A minibinder against a DUF4440 domain from Cyclonatronum

The surface covered here belongs to a DUF4440 domain-containing protein from Cyclonatronum. It combines strands bearing aromatic and aliphatic side chains with the helices and loops around them, which add small polar groups and scattered charges. The binder is a helical minibinder of 86 residues. All structures are models, and every effect on binding is a computed estimate that no experiment has tested.

Target sequence: MRSLTAVLFPLALLLSLNKTDSIQAQPISDSDAASAEIASLLDQFLEGAARSDAEIHDRFWHESLIYTSSAGIRFGKADLMSGLNPLPSDTEPELFYHAEEVHIRFVENLAVLHFTLVATDGETESRFLNSGILMQEEGQWQVISWQATVKASEP

Starting binder sequence: METFDDRVAEVFRSMDEEARERLIEILEAAAENGTFDIEALRASRPFTPEQVDALEQLFTEQLRKGILDAPDYLQLIARLRALQRE

Structure prediction before any mutation:
Amino acid sequence: MRSLTAVLFPLALLLSLNKTDSIQAQPISDSDAASAEIASLLDQFLEGAARSDAEIHDRFWHESLIYTSSAGIRFGKADLMSGLNPLPSDTEPELFYHAEEVHIRFVENLAVLHFTLVATDGETESRFLNSGILMQEEGQWQVISWQATVKASEP
Amino acid sequence: METFDDRVAEVFRSMDEEARERLIEILEAAAENGTFDIEALRASRPFTPEQVDALEQLFTEQLRKGILDAPDYLQLIARLRALQRE
Repeated sequence: MRSLTAVLFPLALLLSLNKTDSIQAQPISDSDAASAEIASLLDQFLEGAARSDAEIHDRFWHESLIYTSSAGIRFGKADLMSGLNPLPSDTEPELFYHAEEVHIRFVENLAVLHFTLVATDGETESRFLNSGILMQEEGQWQVISWQATVKASEP
Repeated sequence: METFDDRVAEVFRSMDEEARERLIEILEAAAENGTFDIEALRASRPFTPEQVDALEQLFTEQLRKGILDAPDYLQLIARLRALQRE
């Protein structure tokens, strides 16, 4: 039920809204849809990241990416892609990722993303505070700035 | 073509139990601190000189590229622990 209704109605509405939203009106429905799209993109990325999937990484990162690591080092997309450790297709991941506390805010064609990355092996969890900036180009969101920081220990 | 994790795993397979535990400790600290401590590797007694040389080269190359982040260390640790179960 959910998938069929969503496909038909948003397509027609998008064409109508584009003509009426040329003035700086409140595109609340557009903002909610963009937030859902980015949240879904993040979920897909984290699933692929558990396998170091090259296609998932290539889709997620913009060519202009600046990645700032927890080690205090910066690198771009080419260096990131060269360091991937893809799992063979018949191998199960030992570590999985998911996001908590996802916050998305929009500035023009940019989205500011904050979330807690949770890494788990089924027994223990590790948490990182991640932030990113995504840019929309030709209807596609990709990350242009990314930073991860180890979450501070509890008192 | 071997990945960085595959090359580290090969050195890990050559280690005795004490060396394996020590490498995992260094990697756990790297995941917690966000950096790999090459000096801790050089200072640790359970590694043979060949193991130190191999790991130092591997981590220096990866750190120079700047592509290891804290989740990458956790992924590596999980893989190495799986090897201990086999």

At the outset, binder residues T3, F4 and D5 hydrogen bond to target N85, and binder D69 to target Y67 and S70. The binder's fifth helix lays A70, P71 and L74 against target F128, then runs past target L95 toward E94. Each round makes replacements in the working design, the best binder so far, and is judged against it.

The first round makes G34Y, and predicted affinity falls. The glycine sits in a binder loop that only grazes target S70 and A71. The tyrosine variant cannot be placed reliably on the target, so its contacts are unknown. The ring may be too bulky here, or the loop may need glycine's flexibility.

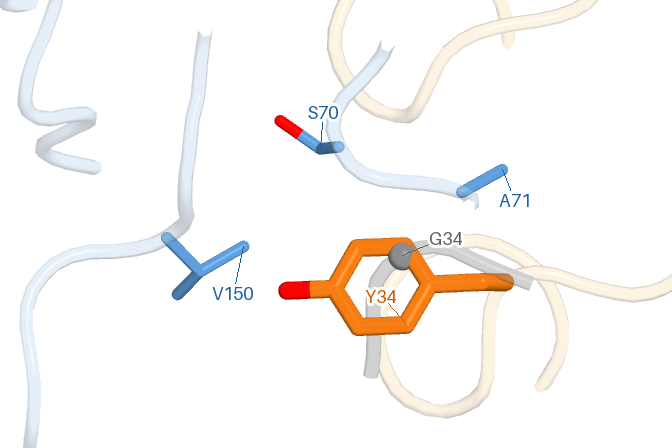
G34Y beside target S70, A71 and V150, with the old side chain in gray, the new one in orange and target residues in blue. Each close-up shows one of several predicted models, with close polar atoms joined by dashes; a bond that most other predictions lack is treated as absent in the text.

With A70M, in the fifth helix, predicted affinity holds steady. Alanine touches target F128, and the longer methionine also reaches target S70, T149 and V150. There is evidently room for it, but the added contact brings no computed gain, and alanine stays.

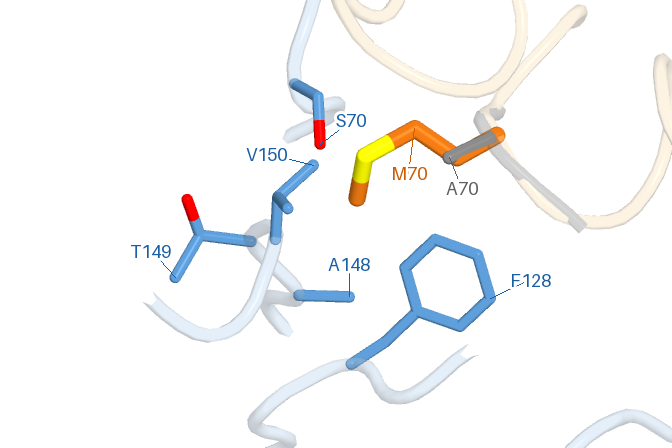
A70M among target S70, F128, T149 and V150.

Q75M, further along that helix, is predicted to diminish binding sharply. Glutamine hydrogen bonds to the backbone of target A49 and A50 while resting against L95. Methionine is similar in size but lacks the amide, and its variant finds no dependable binding position. The polar tip probably matters.

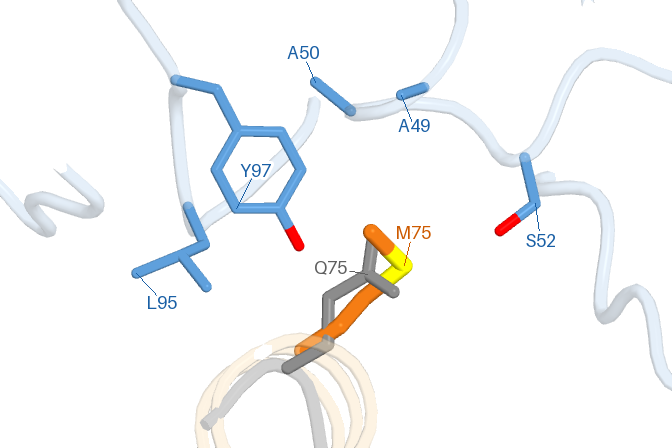
Q75M near target A49, A50 and L95.

T3H performs on a par with the working design in silico. Threonine, near the binder's amino terminus, hydrogen bonds to target N85. Histidine bonds to the backbone of target L84 instead and lies against N85 and P86. One polar arrangement seems as good as the other, and threonine is retained.

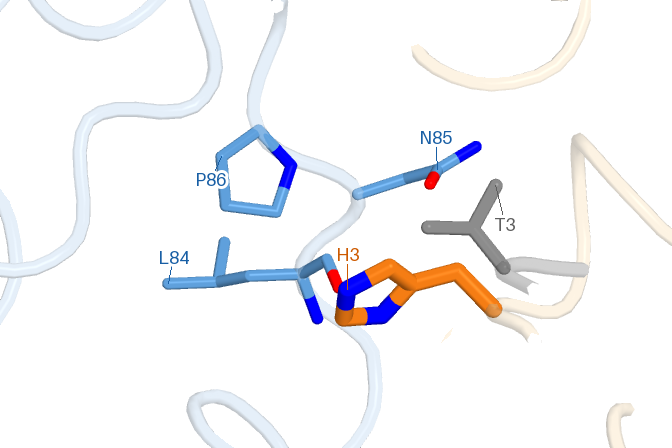
T3H beside target L84, N85 and P86.

Together, L68F, L74I and A78S are far inferior by the score. In the working design, loop residue L68 skims target S69 and A71, while L74 and A78 in the fifth helix meet target F128 and E94, respectively. The variant's placement is uncertain. Isoleucine and serine both favor helices less than the residues they replace, but no single replacement can be blamed.

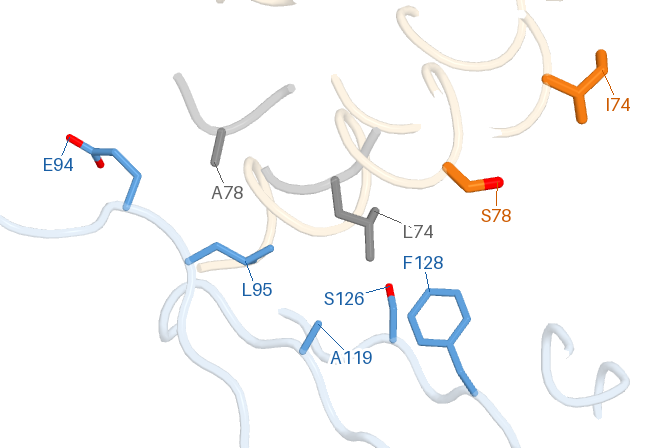
L74I and A78S, overlaid on the earlier design's pose, near target E94, L95 and F128.

The combination of T3Q, T35P and I67D underperforms in silico. All lie in binder loops: T3 bonds to target N85, T35 brushes target A71, and I67 leans on target D79 and G83. No trustworthy complex emerges. An aspartate beside target D79 could be repelled, though the glutamine or the rigid proline might equally be responsible.

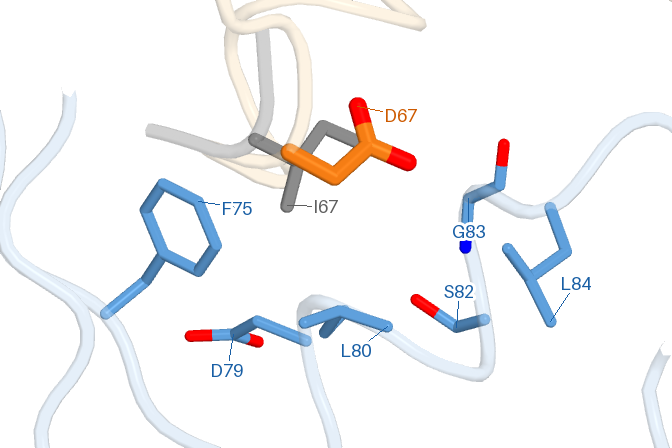
I67D near target F75, D79 and G83.

With Q75F, predicted affinity falls steeply. The aromatic ring cannot reproduce glutamine's hydrogen bonds to the backbone of target A49 and A50, and the binder's position again becomes unclear. Since flexible methionine also fares badly, lost hydrogen bonding is a likelier common cause than bulk alone.

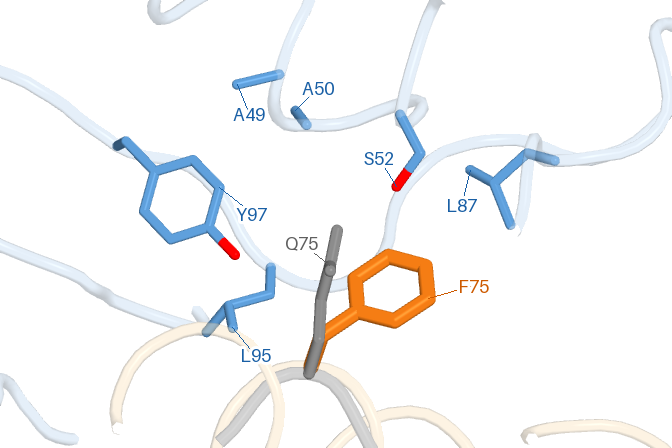
Q75F among target A49, A50, L95 and Y97.

D6E, in the first helix, is predicted to boost binding greatly. Neither aspartate nor glutamate keeps a consistent contact with the target. Elsewhere, binder E32 gains a salt bridge to target K151, and binder T3 loses its hydrogen bond to N85. Glutamate suits helices better than aspartate and may subtly adjust how the binder sits, but local contacts do not explain the gain. E6 enters the working design.

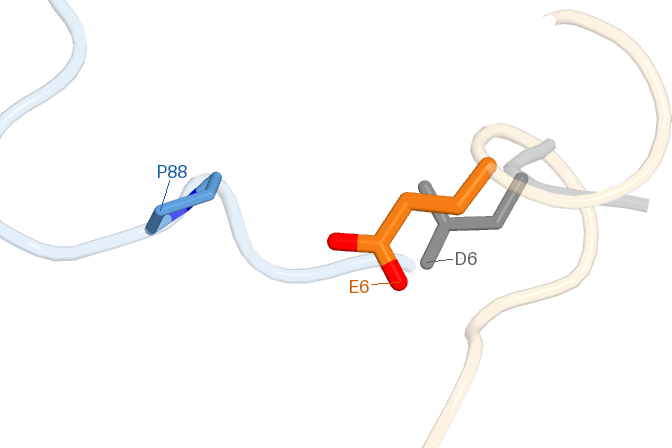
D6E with target P88.

The next round combines D5F, I26L and I67T, and predicted affinity rises substantially. In the first helix, F5 keeps the aspartate's contact and backbone hydrogen bond with target N85, an interaction that needs no particular side chain. Position 26, in the second helix, has no lasting target contact before or after. Binder I67 by now touches target F75, D79 and G83, and the smaller threonine keeps F75 and D79. Its methyl and hydroxyl may suit this border between an aromatic ring and an acid, but the credit cannot be divided. All three replacements are carried forward.

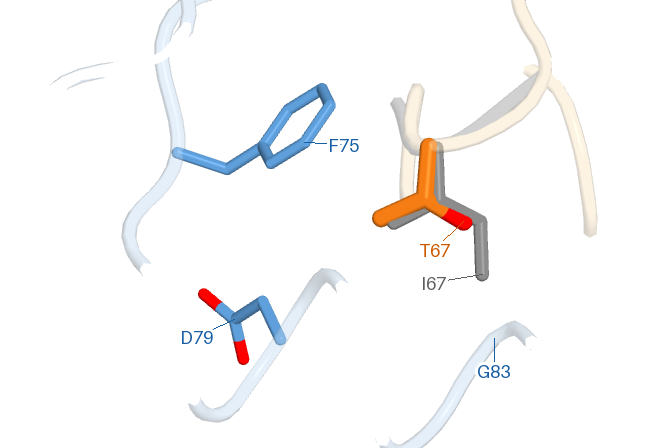
I67T beside target F75, D79 and G83.

T3D, L74I and R79K together underperform badly in silico, leaving no well-defined complex. In the working design, T3 again bonds to target N85 and L74 touches target F128. Binder R79, in the fifth helix, now hydrogen bonds to target S52 and the backbone of N85, and lies along N85 and L87. Lysine preserves the charge but not arginine's broad hydrogen-bonding group. That may matter, although L74I also appeared in an earlier losing combination.

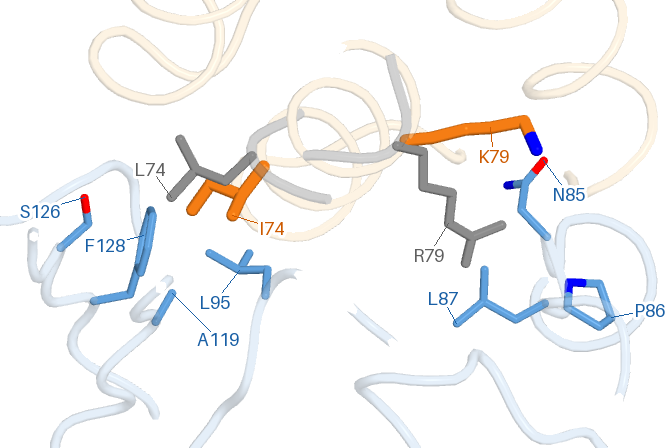
L74I and R79K, overlaid on the earlier design's pose, near target N85, L87 and F128.

G66W, A78M and A82R leave predicted affinity essentially unchanged. Tryptophan rests on target I73 and F75, which the loop glycine hardly reaches. In the fifth helix, both alanines touch target E94. Methionine extends that contact to L95 and D121, while arginine forms a salt bridge with E94, touches T91 and bonds to the E92 backbone. Binder L74 also gains target L95, but binder E32 loses target K151 and binder T67 loses target F75. Gains and losses may cancel, and the set is not adopted.

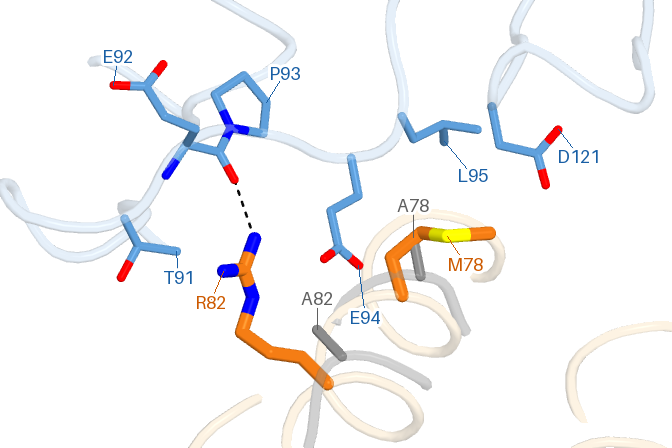
A82R and A78M near target T91, E92, E94, L95 and D121.

G66N on its own is inferior by the score. Asparagine makes firmer contact with target I73 than glycine does, and binder Q75 picks up hydrogen bonds to target S52 and the A49 backbone. Yet binder E32 again lets go of target K151, and binder T67 of target F75. Both variants with a side chain at position 66 show these losses, suggesting that glycine helps preserve the binder's fit.

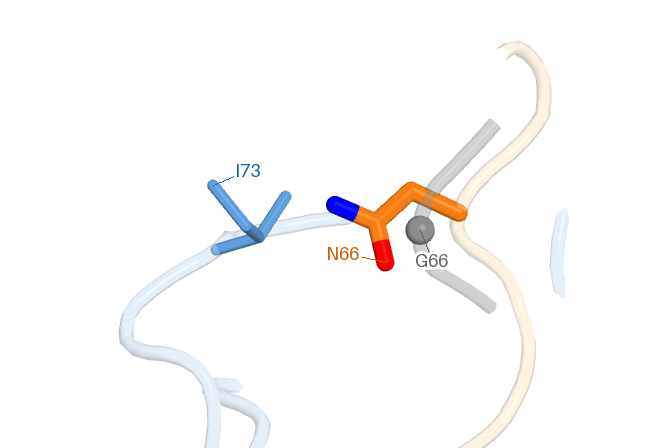
G66N beside target I73.

A82T makes no appreciable difference to predicted binding. Threonine has only a glancing contact with target E94, where alanine sits more snugly, and the backbone of binder A70 loses a hydrogen bond to target S70. This end of the helix appears tolerant, and alanine remains.

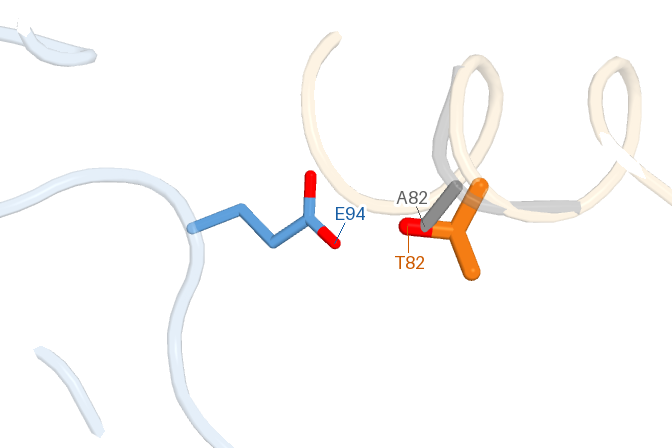
A82T beside target E94.

Predicted affinity drops sharply with R79Q. Glutamine can form hydrogen bonds, but it is shorter than arginine and uncharged, and may be unable to link target S52 with the N85 backbone. The variant has no reliable placement. This single replacement shows that the model depends on binder R79 itself.

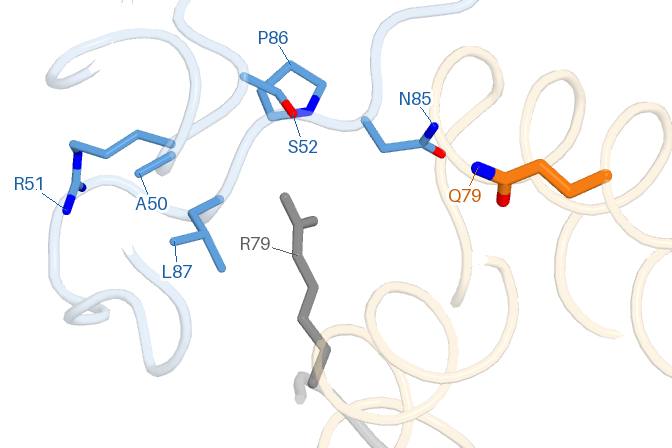
R79Q, overlaid on the earlier design's pose, near target S52, N85 and L87.

T67R is predicted to diminish binding. Threonine touches target F75 and D79, whereas arginine leaves F75, contacts D79 and G83, and hydrogen bonds to target S82. Binder E32 also loses its salt bridge to target K151, and binder A70 its backbone bond to target S70. A positive charge near an acid looks attractive, but the long side chain seems to disturb more than it adds.

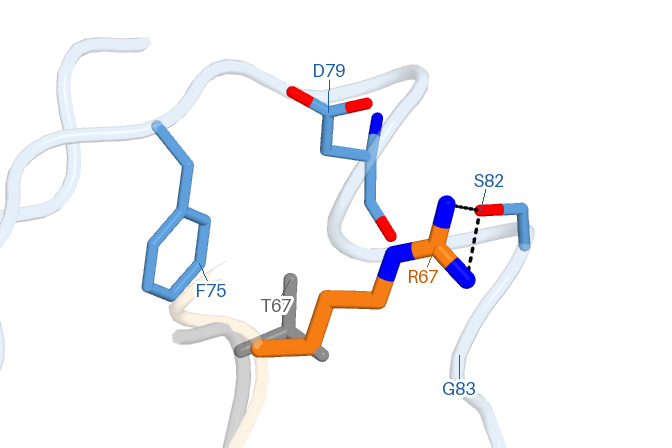
T67R among target F75, D79, S82 and G83.

R79V underperforms by a wide margin in silico, and its binding position is unresolved. The short, nonpolar valine can offer neither of arginine's hydrogen bonds, to target S52 or the N85 backbone, and probably has too little reach to replace its contact with L87.

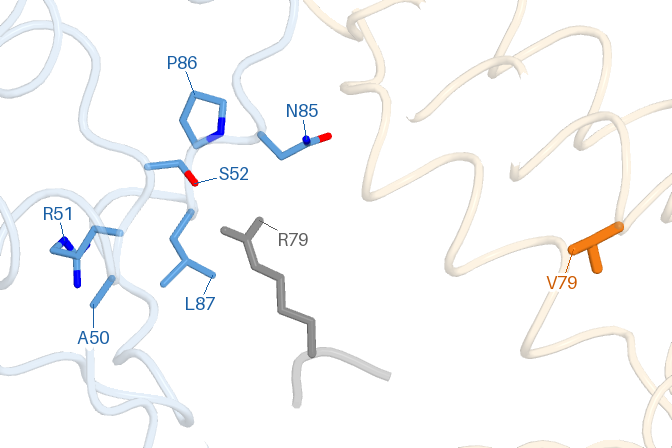
R79V, overlaid on the earlier design's pose, near target S52, N85 and L87.

F4Y, N33H and R79G together send predicted affinity far down, with no credible complex. In the working design, F4 in the first helix bonds through its backbone to target N85, and N33 in the second just skirts target V150. Glycine removes the entire side chain that joins target S52 to N85. Given the other results at binder position 79, this is the likeliest cause, though it is not isolated here.

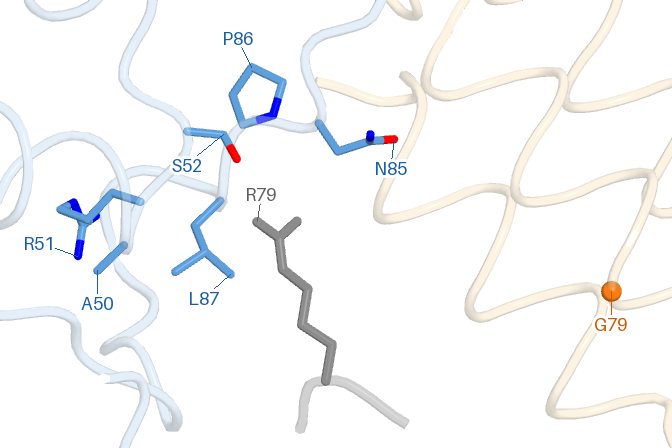
R79G, overlaid on the earlier design's pose, near target S52, N85 and L87.

The best design overall carries D5F, D6E, I26L and I67T. It far outperforms the starting binder in silico, and its interface is modeled with confidence.

Final binder sequence: METFFERVAEVFRSMDEEARERLIELLEAAAENGTFDIEALRASRPFTPEQVDALEQLFTEQLRKGTLDAPDYLQLIARLRALQRE

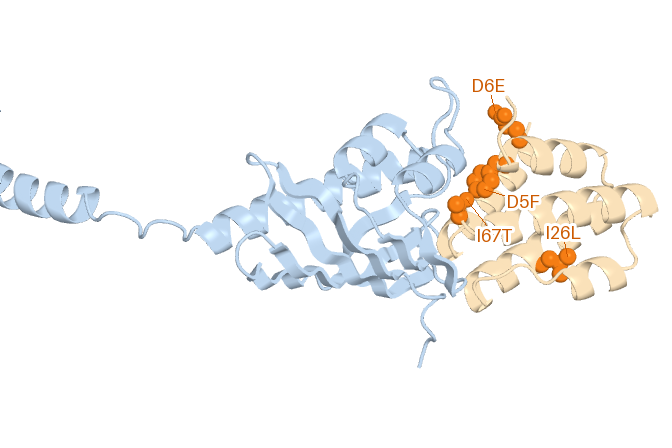
The final complex, with the target in pale blue, the binder in pale orange and side chains that differ from the start as orange spheres.

Against this target, the predictions most clearly favor two polar side chains on the binder's fifth helix. Position 79 calls for arginine, spanning target S52 and the N85 backbone. Position 75 calls for glutamine, which in the final model bonds to target Y97 and the L95 backbone. Alongside them, binder A70, P71 and L74 give nonpolar cover to target F128. Binder D69 bonds to target Y67 and S70, the backbone at binder positions 4 and 5 holds target N85, and acidic binder E32 pairs with target K151, although no round replaces D69, P71 or E32.

The models also favor glutamate at binder position 6, the combination of F5, L26 and T67, and glycine at 34 and 66. Positions 3, 70 and 82 tolerate some change without predicted benefit. They argue against hydrophobic replacements at 75, shorter side chains at 79 and arginine at 67, and against adding contacts in one place while loosening those the binder already makes.